The binder covered the face of the β-sheet of CyaY, an iron-sulfur cluster assembly protein from Pseudomonadota. This surface had a hydrophobic centre, with polar and charged side chains along its rim and in the adjoining loops.

Target sequence: MKDSEFHALVEGRYQFIEQAIDNCDTDIDCELNSGVVTLTFVNGSKIIINKQEPLHQIWVATRENGYHFDWKDGKWIDNRGGRELIELLSDACSKQSGEKVTLG

Starting sequence of the 94-residue minibinder: SKELKKKKQIIKTLILILEVLRDQVNFVAKKEAELGPGNPEVQKMKKDLIETLEDAIAWIRAQIKKNKLEKVKEIQKVYEMIKELEKNIEELKQ

In silico complex, binder last:
Amino acid sequence: MKDSEFHALVEGRYQFIEQAIDNCDTDIDCELNSGVVTLTFVNGSKIIINKQEPLHQIWVATRENGYHFDWKDGKWIDNRGGRELIELLSDACSKQSGEKVTLG
Amino acid sequence: SKELKKKKQIIKTLILILEVLRDQVNFVAKKEAELGPGNPEVQKMKKDLIETLEDAIAWIRAQIKKNKLEKVKEIQKVYEMIKELEKNIEELKQ
């Protein structure tokens, strides 16, 4: 995968996440600065979503753990547990907000 | 300058990342206190956390070099937080 293709795929995921957060009923702040998406919850906890260009990975840091996602078969897949990115973020948002969050 | 303003914004973002990493250290410490240091789940959490911290610190150091942040006054906070996390890594490995 070329670096330009990686950046375009990440930009598309960032836009999807921003839209999904804006459309959900849960109070979550979503901010993009310097290529990093920060989700902030009412309890003050955060989730960081970042790109790692040399590896062509999306990196996510939740309150509990760090995850690395590879572009695999048209999806962003966690390289340890095999979960899809939006599914994993939905679970993490649910845990950190204290209510059910489904992004997407 | 606009260049300095961009560098300061990058540094603010690096600090946010480091704050989340500190939250992970605190979360694992809390789980250790609850479940005990010999608990297999705690041992796995410690191993995963060490990898996360080492990878993140390496990435942050690369960003400092790539964006030439070394002489920006605000970078001192980033170095302090890295040092704190490096101490946590040593403690986690014990």

Binder helix 1 laid I17, V20 and L21 across a patch formed by target I48, W59 and A61, while helix 2 presented D48 and E51 to target R80. Each trial was made from, and compared with, the best design so far, called the parent sequence. All structures and binding effects came from computation rather than measurement.

Trial 1, V20W/W59Y, was predicted to weaken affinity greatly. Binder V20 had rested against target K46, I48 and A61, and binder W59 against target N50. The variant could not be placed reliably on the target. Tryptophan may have been too large for the valine's site, but the two substitutions were not separated.

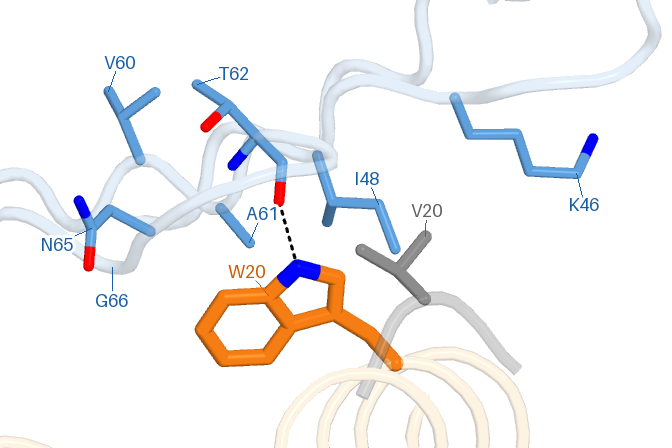
V20W near target K46, I48 and A61, with the old side chain gray, the new one orange and target residues blue. These views use one predicted model apiece and draw its polar contacts as dashes; the discussion ignores those that don't recur across predictions.

Relative to the parent sequence, L16N in trial 2 made the modelled interaction far stronger. The leucine in helix 1 had touched target K46, and asparagine reached target T38 as well. Binder E19 gained a salt bridge to target K46, while binder Q9 gained a hydrogen bond to target E31 and contact with target N33. A small polar side chain probably suited this rim better and left the lysine room to pair with the glutamate. L16N was carried forward.

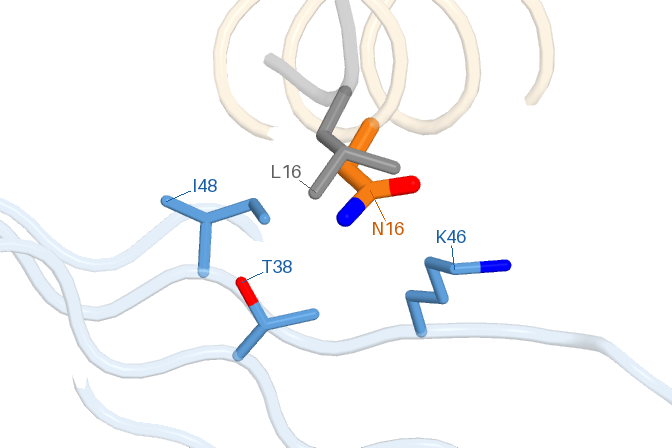
L16N with target T38, K46 and I48.

When K12Y/D23I was introduced in trial 3, predicted binding fell sharply. Binder K12 had grazed target E31, whereas tyrosine found no lasting partner. Isoleucine stayed against target R63 but lacked the aspartate's complementary charge. Binder W59 gained contact with target Q52, but helix 1 lost contacts with target T38 and K46, including the salt bridge. Either substitution could have been responsible.

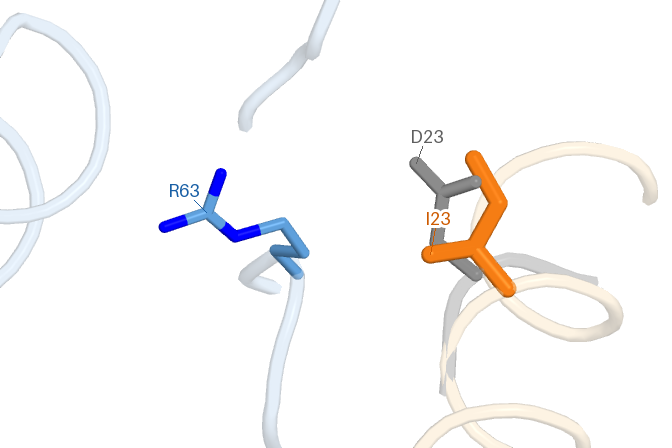
D23I beside target R63.

Q24S, checked in silico in trial 4, looked like a downgrade. Binder Q24 had hydrogen-bonded to the backbone of target T62 and N65 and leaned on target E64 and N65. Serine kept the bond to T62 but was apparently too short to span the loop. Binder T52 picked up target G66, and binder E19 lost its salt bridge.

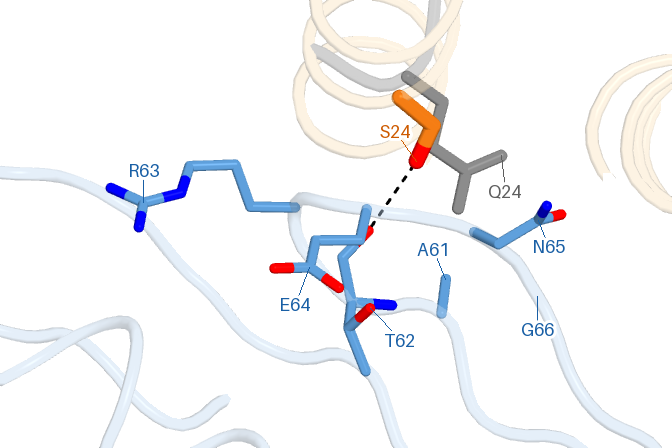
Q24S alongside target residues A61 to G66.

For the binder carrying E19W/F27I in trial 5, computed association was strongly disfavored relative to the parent sequence. Tryptophan gave up the salt bridge to target K46 and made no stable contact in return. Binder F27 had lain against target E64, while isoleucine only brushed target R63. Both losses may have contributed.

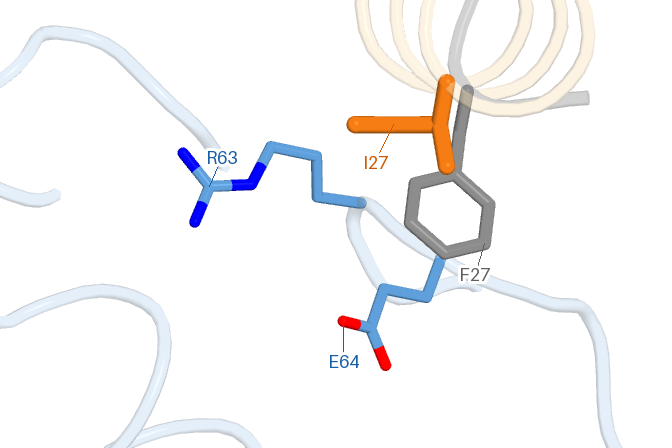
F27I with target R63 and E64.

Trial 6, V20L, lowered predicted affinity by a wide margin. Leucine retained the valine's contacts with target K46, I48, A61 and T62 and added I47, yet binder N16, E19 and D23 lost their respective contacts with target T38, K46 and R63. The longer side chain probably propped the helix away from the sheet, at its neighbours' expense.

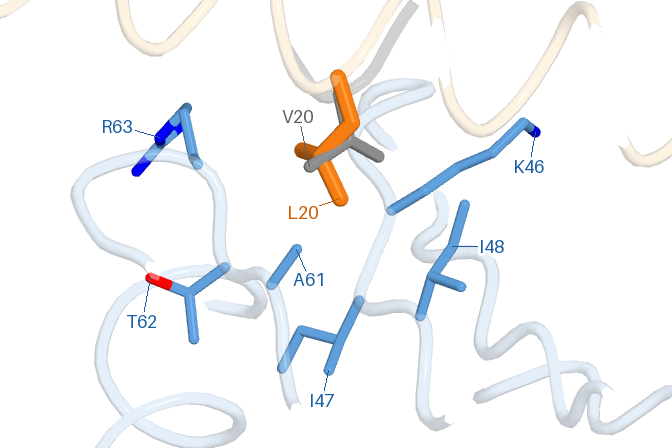
V20L among target K46, I47, I48, A61 and T62.

Compared with the parent sequence, F27R in trial 7 made the modelled interaction much weaker. Arginine still lay against target E64 and even hydrogen-bonded to its backbone, so the contacts did not explain the result. Repulsion from nearby target R63 was one possible cause.

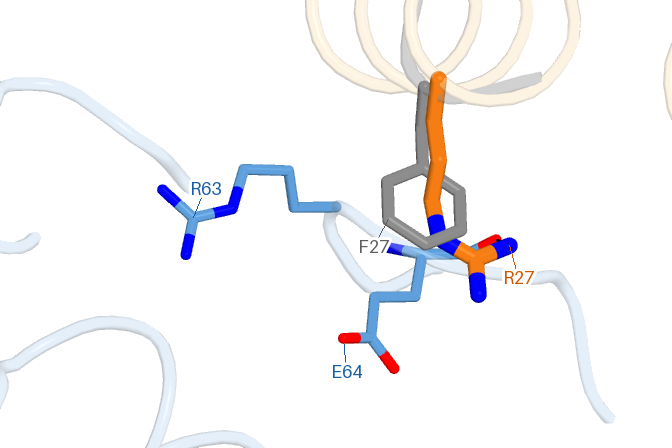
F27R beside target R63 and E64.

With D23L/F27W introduced in trial 8, binding was expected to weaken greatly. Tryptophan preserved the contact with target E64, but leucine scarcely reached target R63, the aspartate's former partner. Binder N16, E19 and V20 also lost contacts with target T38, K46 and T62, respectively, suggesting that helix 1 had shifted.

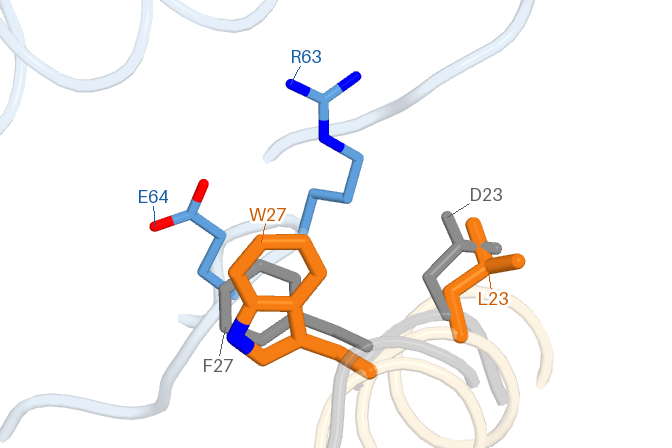
D23L/F27W with target R63 and E64.

Modelled in trial 9, D23G/F27L looked like a major downgrade. Leucine stayed on target E64, while glycine let go of target R63. The same helix 1 contacts disappeared as in trial 8, although binder W59 gained target V36. Glycine's flexibility may also have destabilized the helix, but its effect was not isolated.

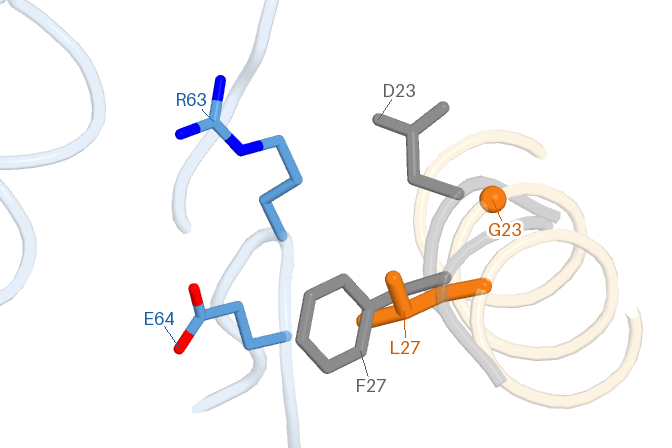
D23G/F27L with target R63 and E64.

For the F27N/W59Y binder in trial 10, predicted association was less favorable than for the parent sequence. Asparagine added a hydrogen bond to the backbone of target E64, and tyrosine replaced the tryptophan's packing against target N50 with a hydrogen bond. Such bonds compete with water and may not have repaid the lost aromatic surface.

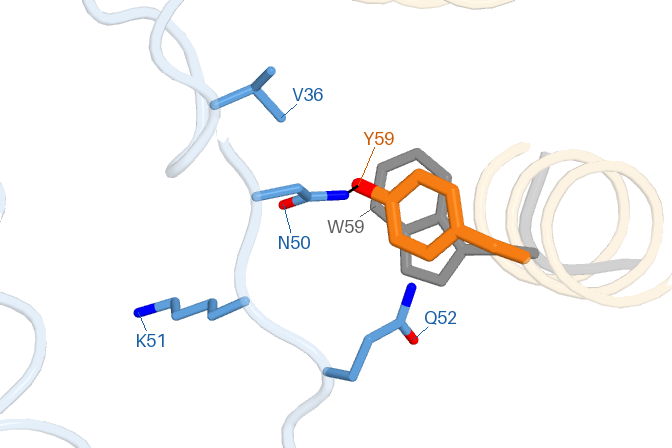
Binder W59Y near target V36, N50, K51 and Q52.

Trial 11, F27G, was computed to weaken affinity. Removing the ring ended this position's contact with target E64 and left the other contacts intact. The cost may have come from that lost packing or from glycine's poor helix propensity.

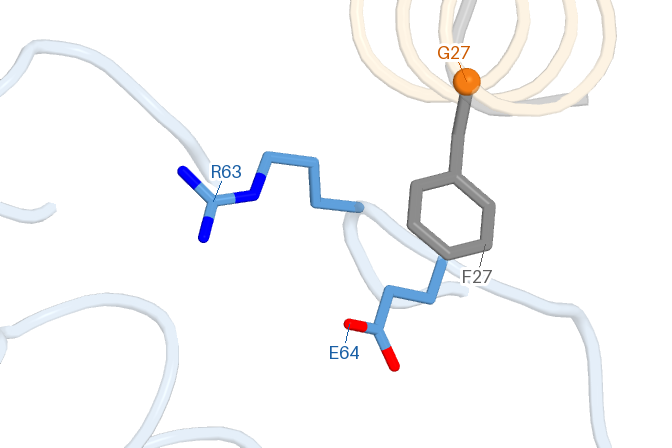
F27G opposite target R63 and E64.

Against the parent sequence, I10T/L92M in trial 12 made the modelled interaction neither stronger nor weaker. Threonine hydrogen-bonded to target S34, which isoleucine had only skimmed, but a bond at the edge of the site was probably worth little. Binder position 92, in helix 3, had no persistent target contact with either side chain.

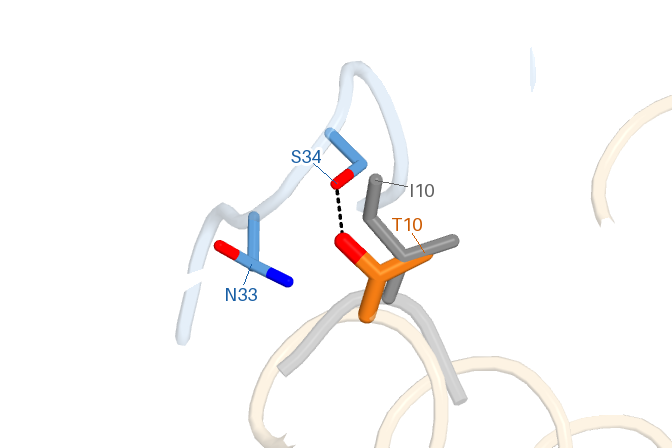
I10T beside target N33 and S34.

When Q9K/F27N was introduced in trial 13, predicted binding stayed about the same. Binder position 9 exchanged its hydrogen bond to target E31 and packing against target N33 for a backbone hydrogen bond with N33. Asparagine maintained contact with target E64. An aromatic ring at binder position 27 therefore seemed dispensable here, although the substitutions could have offset each other.

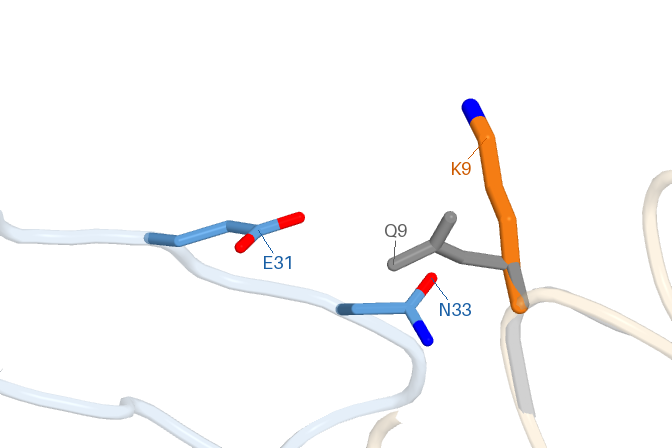
Q9K with target E31 and N33.

T52D/D55M, checked in silico in trial 14, looked like an upgrade. In helix 2, T52 had made only glancing contact with target W59, whereas aspartate hydrogen-bonded to target H68 and formed a salt bridge with target R80. Binder D55 had lacked a regular partner, and methionine settled against target H68. Added charge pairing and nonpolar cover for the histidine ring plausibly helped, though neither was tested alone. Both substitutions joined L16N in the parent sequence.

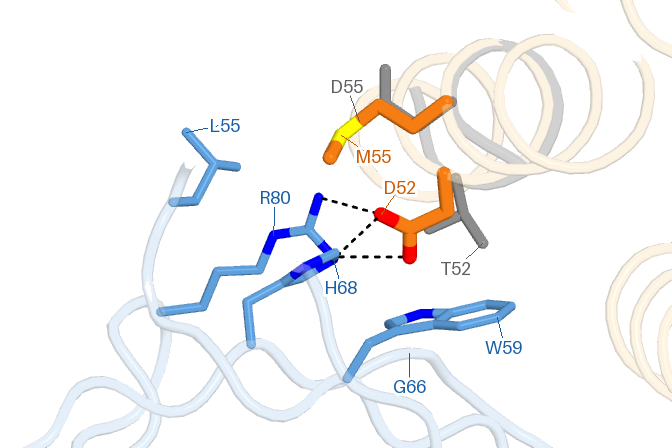
T52D/D55M near target W59, H68 and R80.

For the binder carrying Q24V in trial 15, computed association was on par with the new parent sequence. Valine lost the glutamine's hydrogen bonds to the target loop but nestled against target E64 and N65. That packing may have compensated for the missing bonds.

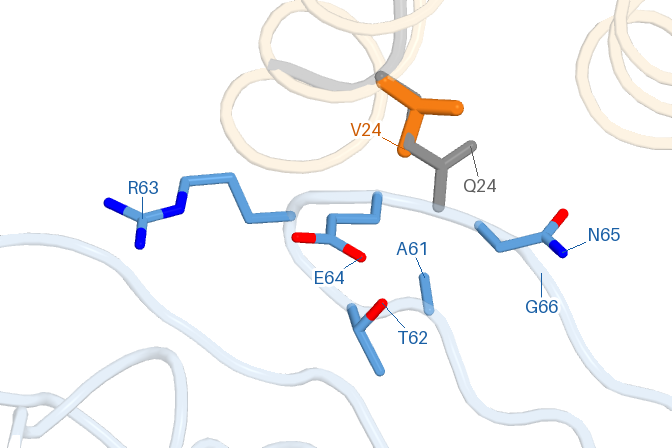
Q24V alongside target residues A61 to G66.

Trial 16, Q24D/D52Q, was predicted to weaken affinity severely, and no dependable bound structure emerged. Aspartate could not donate the glutamine's side-chain hydrogen bonds and would have brought negative charge near target E64. Glutamine at binder position 52 removed a charge that had paired with target R80. Either change could have disrupted the interface.

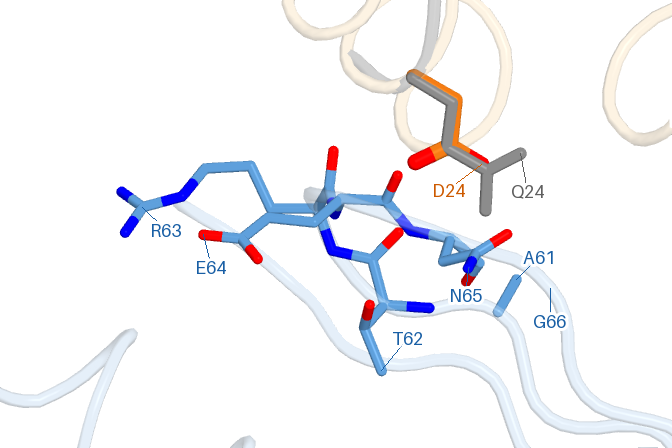
Q24D, overlaid on the parent's pose, with target residues A61 to G66.

Relative to the parent sequence, D23H in trial 17 left the modelled interaction about as strong. Histidine touched target R63 more lightly than aspartate had, and the losses elsewhere included binder E19's salt bridge. New contacts from binder Q24, D48 and M55 to target E64, R80 and Q52, respectively, may have balanced them.

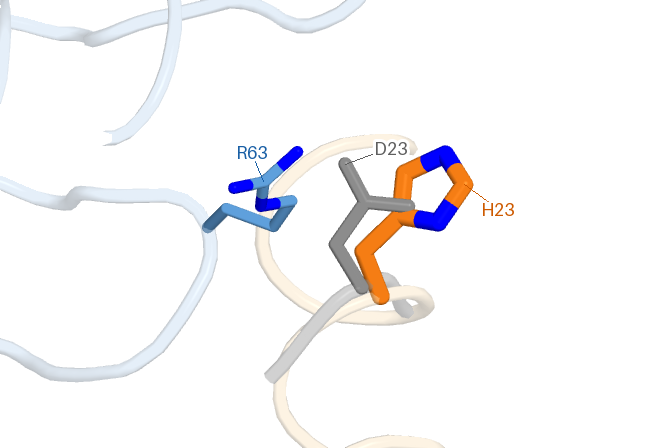
D23H beside target R63.

When Q24S was introduced again in trial 18, now alongside T52D/D55M, predicted binding was essentially unchanged. Serine again lost target N65, but this time hydrogen-bonded to the backbone of both target T62 and R63, and binder E19 kept its salt bridge. The contrast with trial 4 suggested that this substitution's cost depended on the rest of the interface.

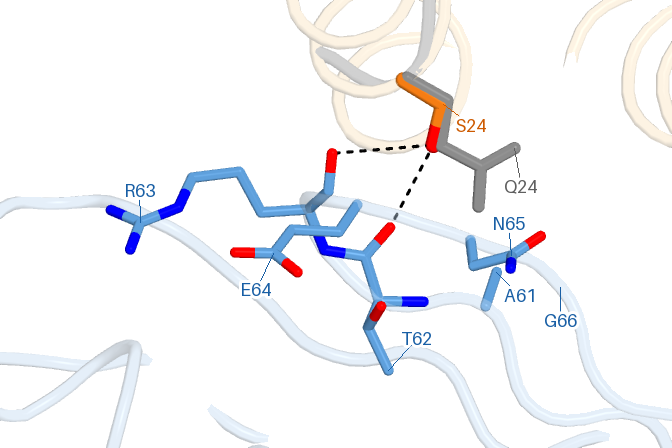
Q24S with target T62, R63, E64 and N65.

Modelled in trial 19, T13I looked like a wash. Isoleucine kept the contact with target V36 and replaced the threonine's hydrogen bond to target N33 with packing. Binder Q9 no longer packed against target N33, and binder E19 lost its salt bridge, but the added nonpolar contact may have made up the difference.

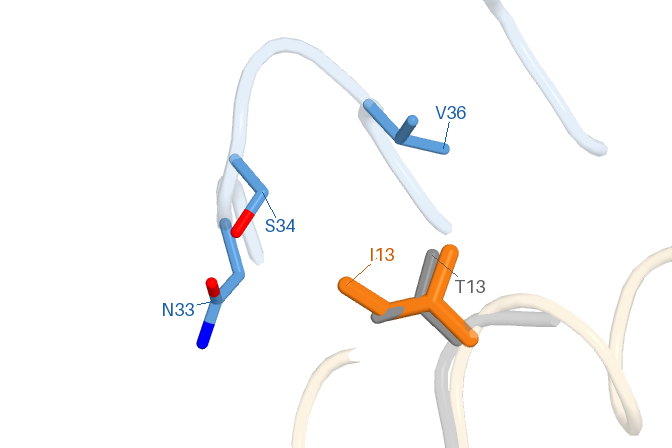
T13I near target N33, S34 and V36.

The best design overall was that of trial 14, carrying L16N/T52D/D55M. It was predicted to bind far better than the starting sequence, and its interface was modelled with confidence.

Final sequence: SKELKKKKQIIKTLINILEVLRDQVNFVAKKEAELGPGNPEVQKMKKDLIEDLEMAIAWIRAQIKKNKLEKVKEIQKVYEMIKELEKNIEELKQ

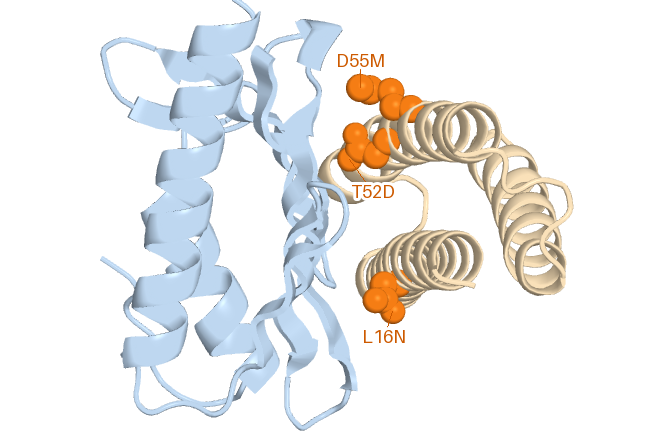
The final complex, with the target pale blue, the binder pale orange and the side chains of L16N/T52D/D55M as orange spheres.

Taken together, the predictions favored a hydrophobic centre of binder I17, V20, L21 and A56 over target I48, W59 and A61, with a compact side chain at position 20. At the rim, they preferred asparagine to leucine at binder position 16, next to target T38 and K46. Binder E19 paired with that lysine, although some variants lost the bridge at no net cost. On helix 2, the favored arrangement put acidic D48, E51 and D52 around target R80, with binder D52 and M55 against target H68.

Binder positions 13 and 23 tolerated isoleucine and histidine, respectively, and position 24 accepted glutamine, valine or serine once T52D/D55M was present. Phenylalanine remained the safest choice at binder position 27. The predictions argued against extra bulk at position 20 and arginine or glycine at 27. Less certainly, because these substitutions came in pairs, they also disfavored aliphatic residues or glycine at binder position 23, tryptophan at 19, tyrosine at 59, and aspartate at 24 combined with loss of the acid at 52.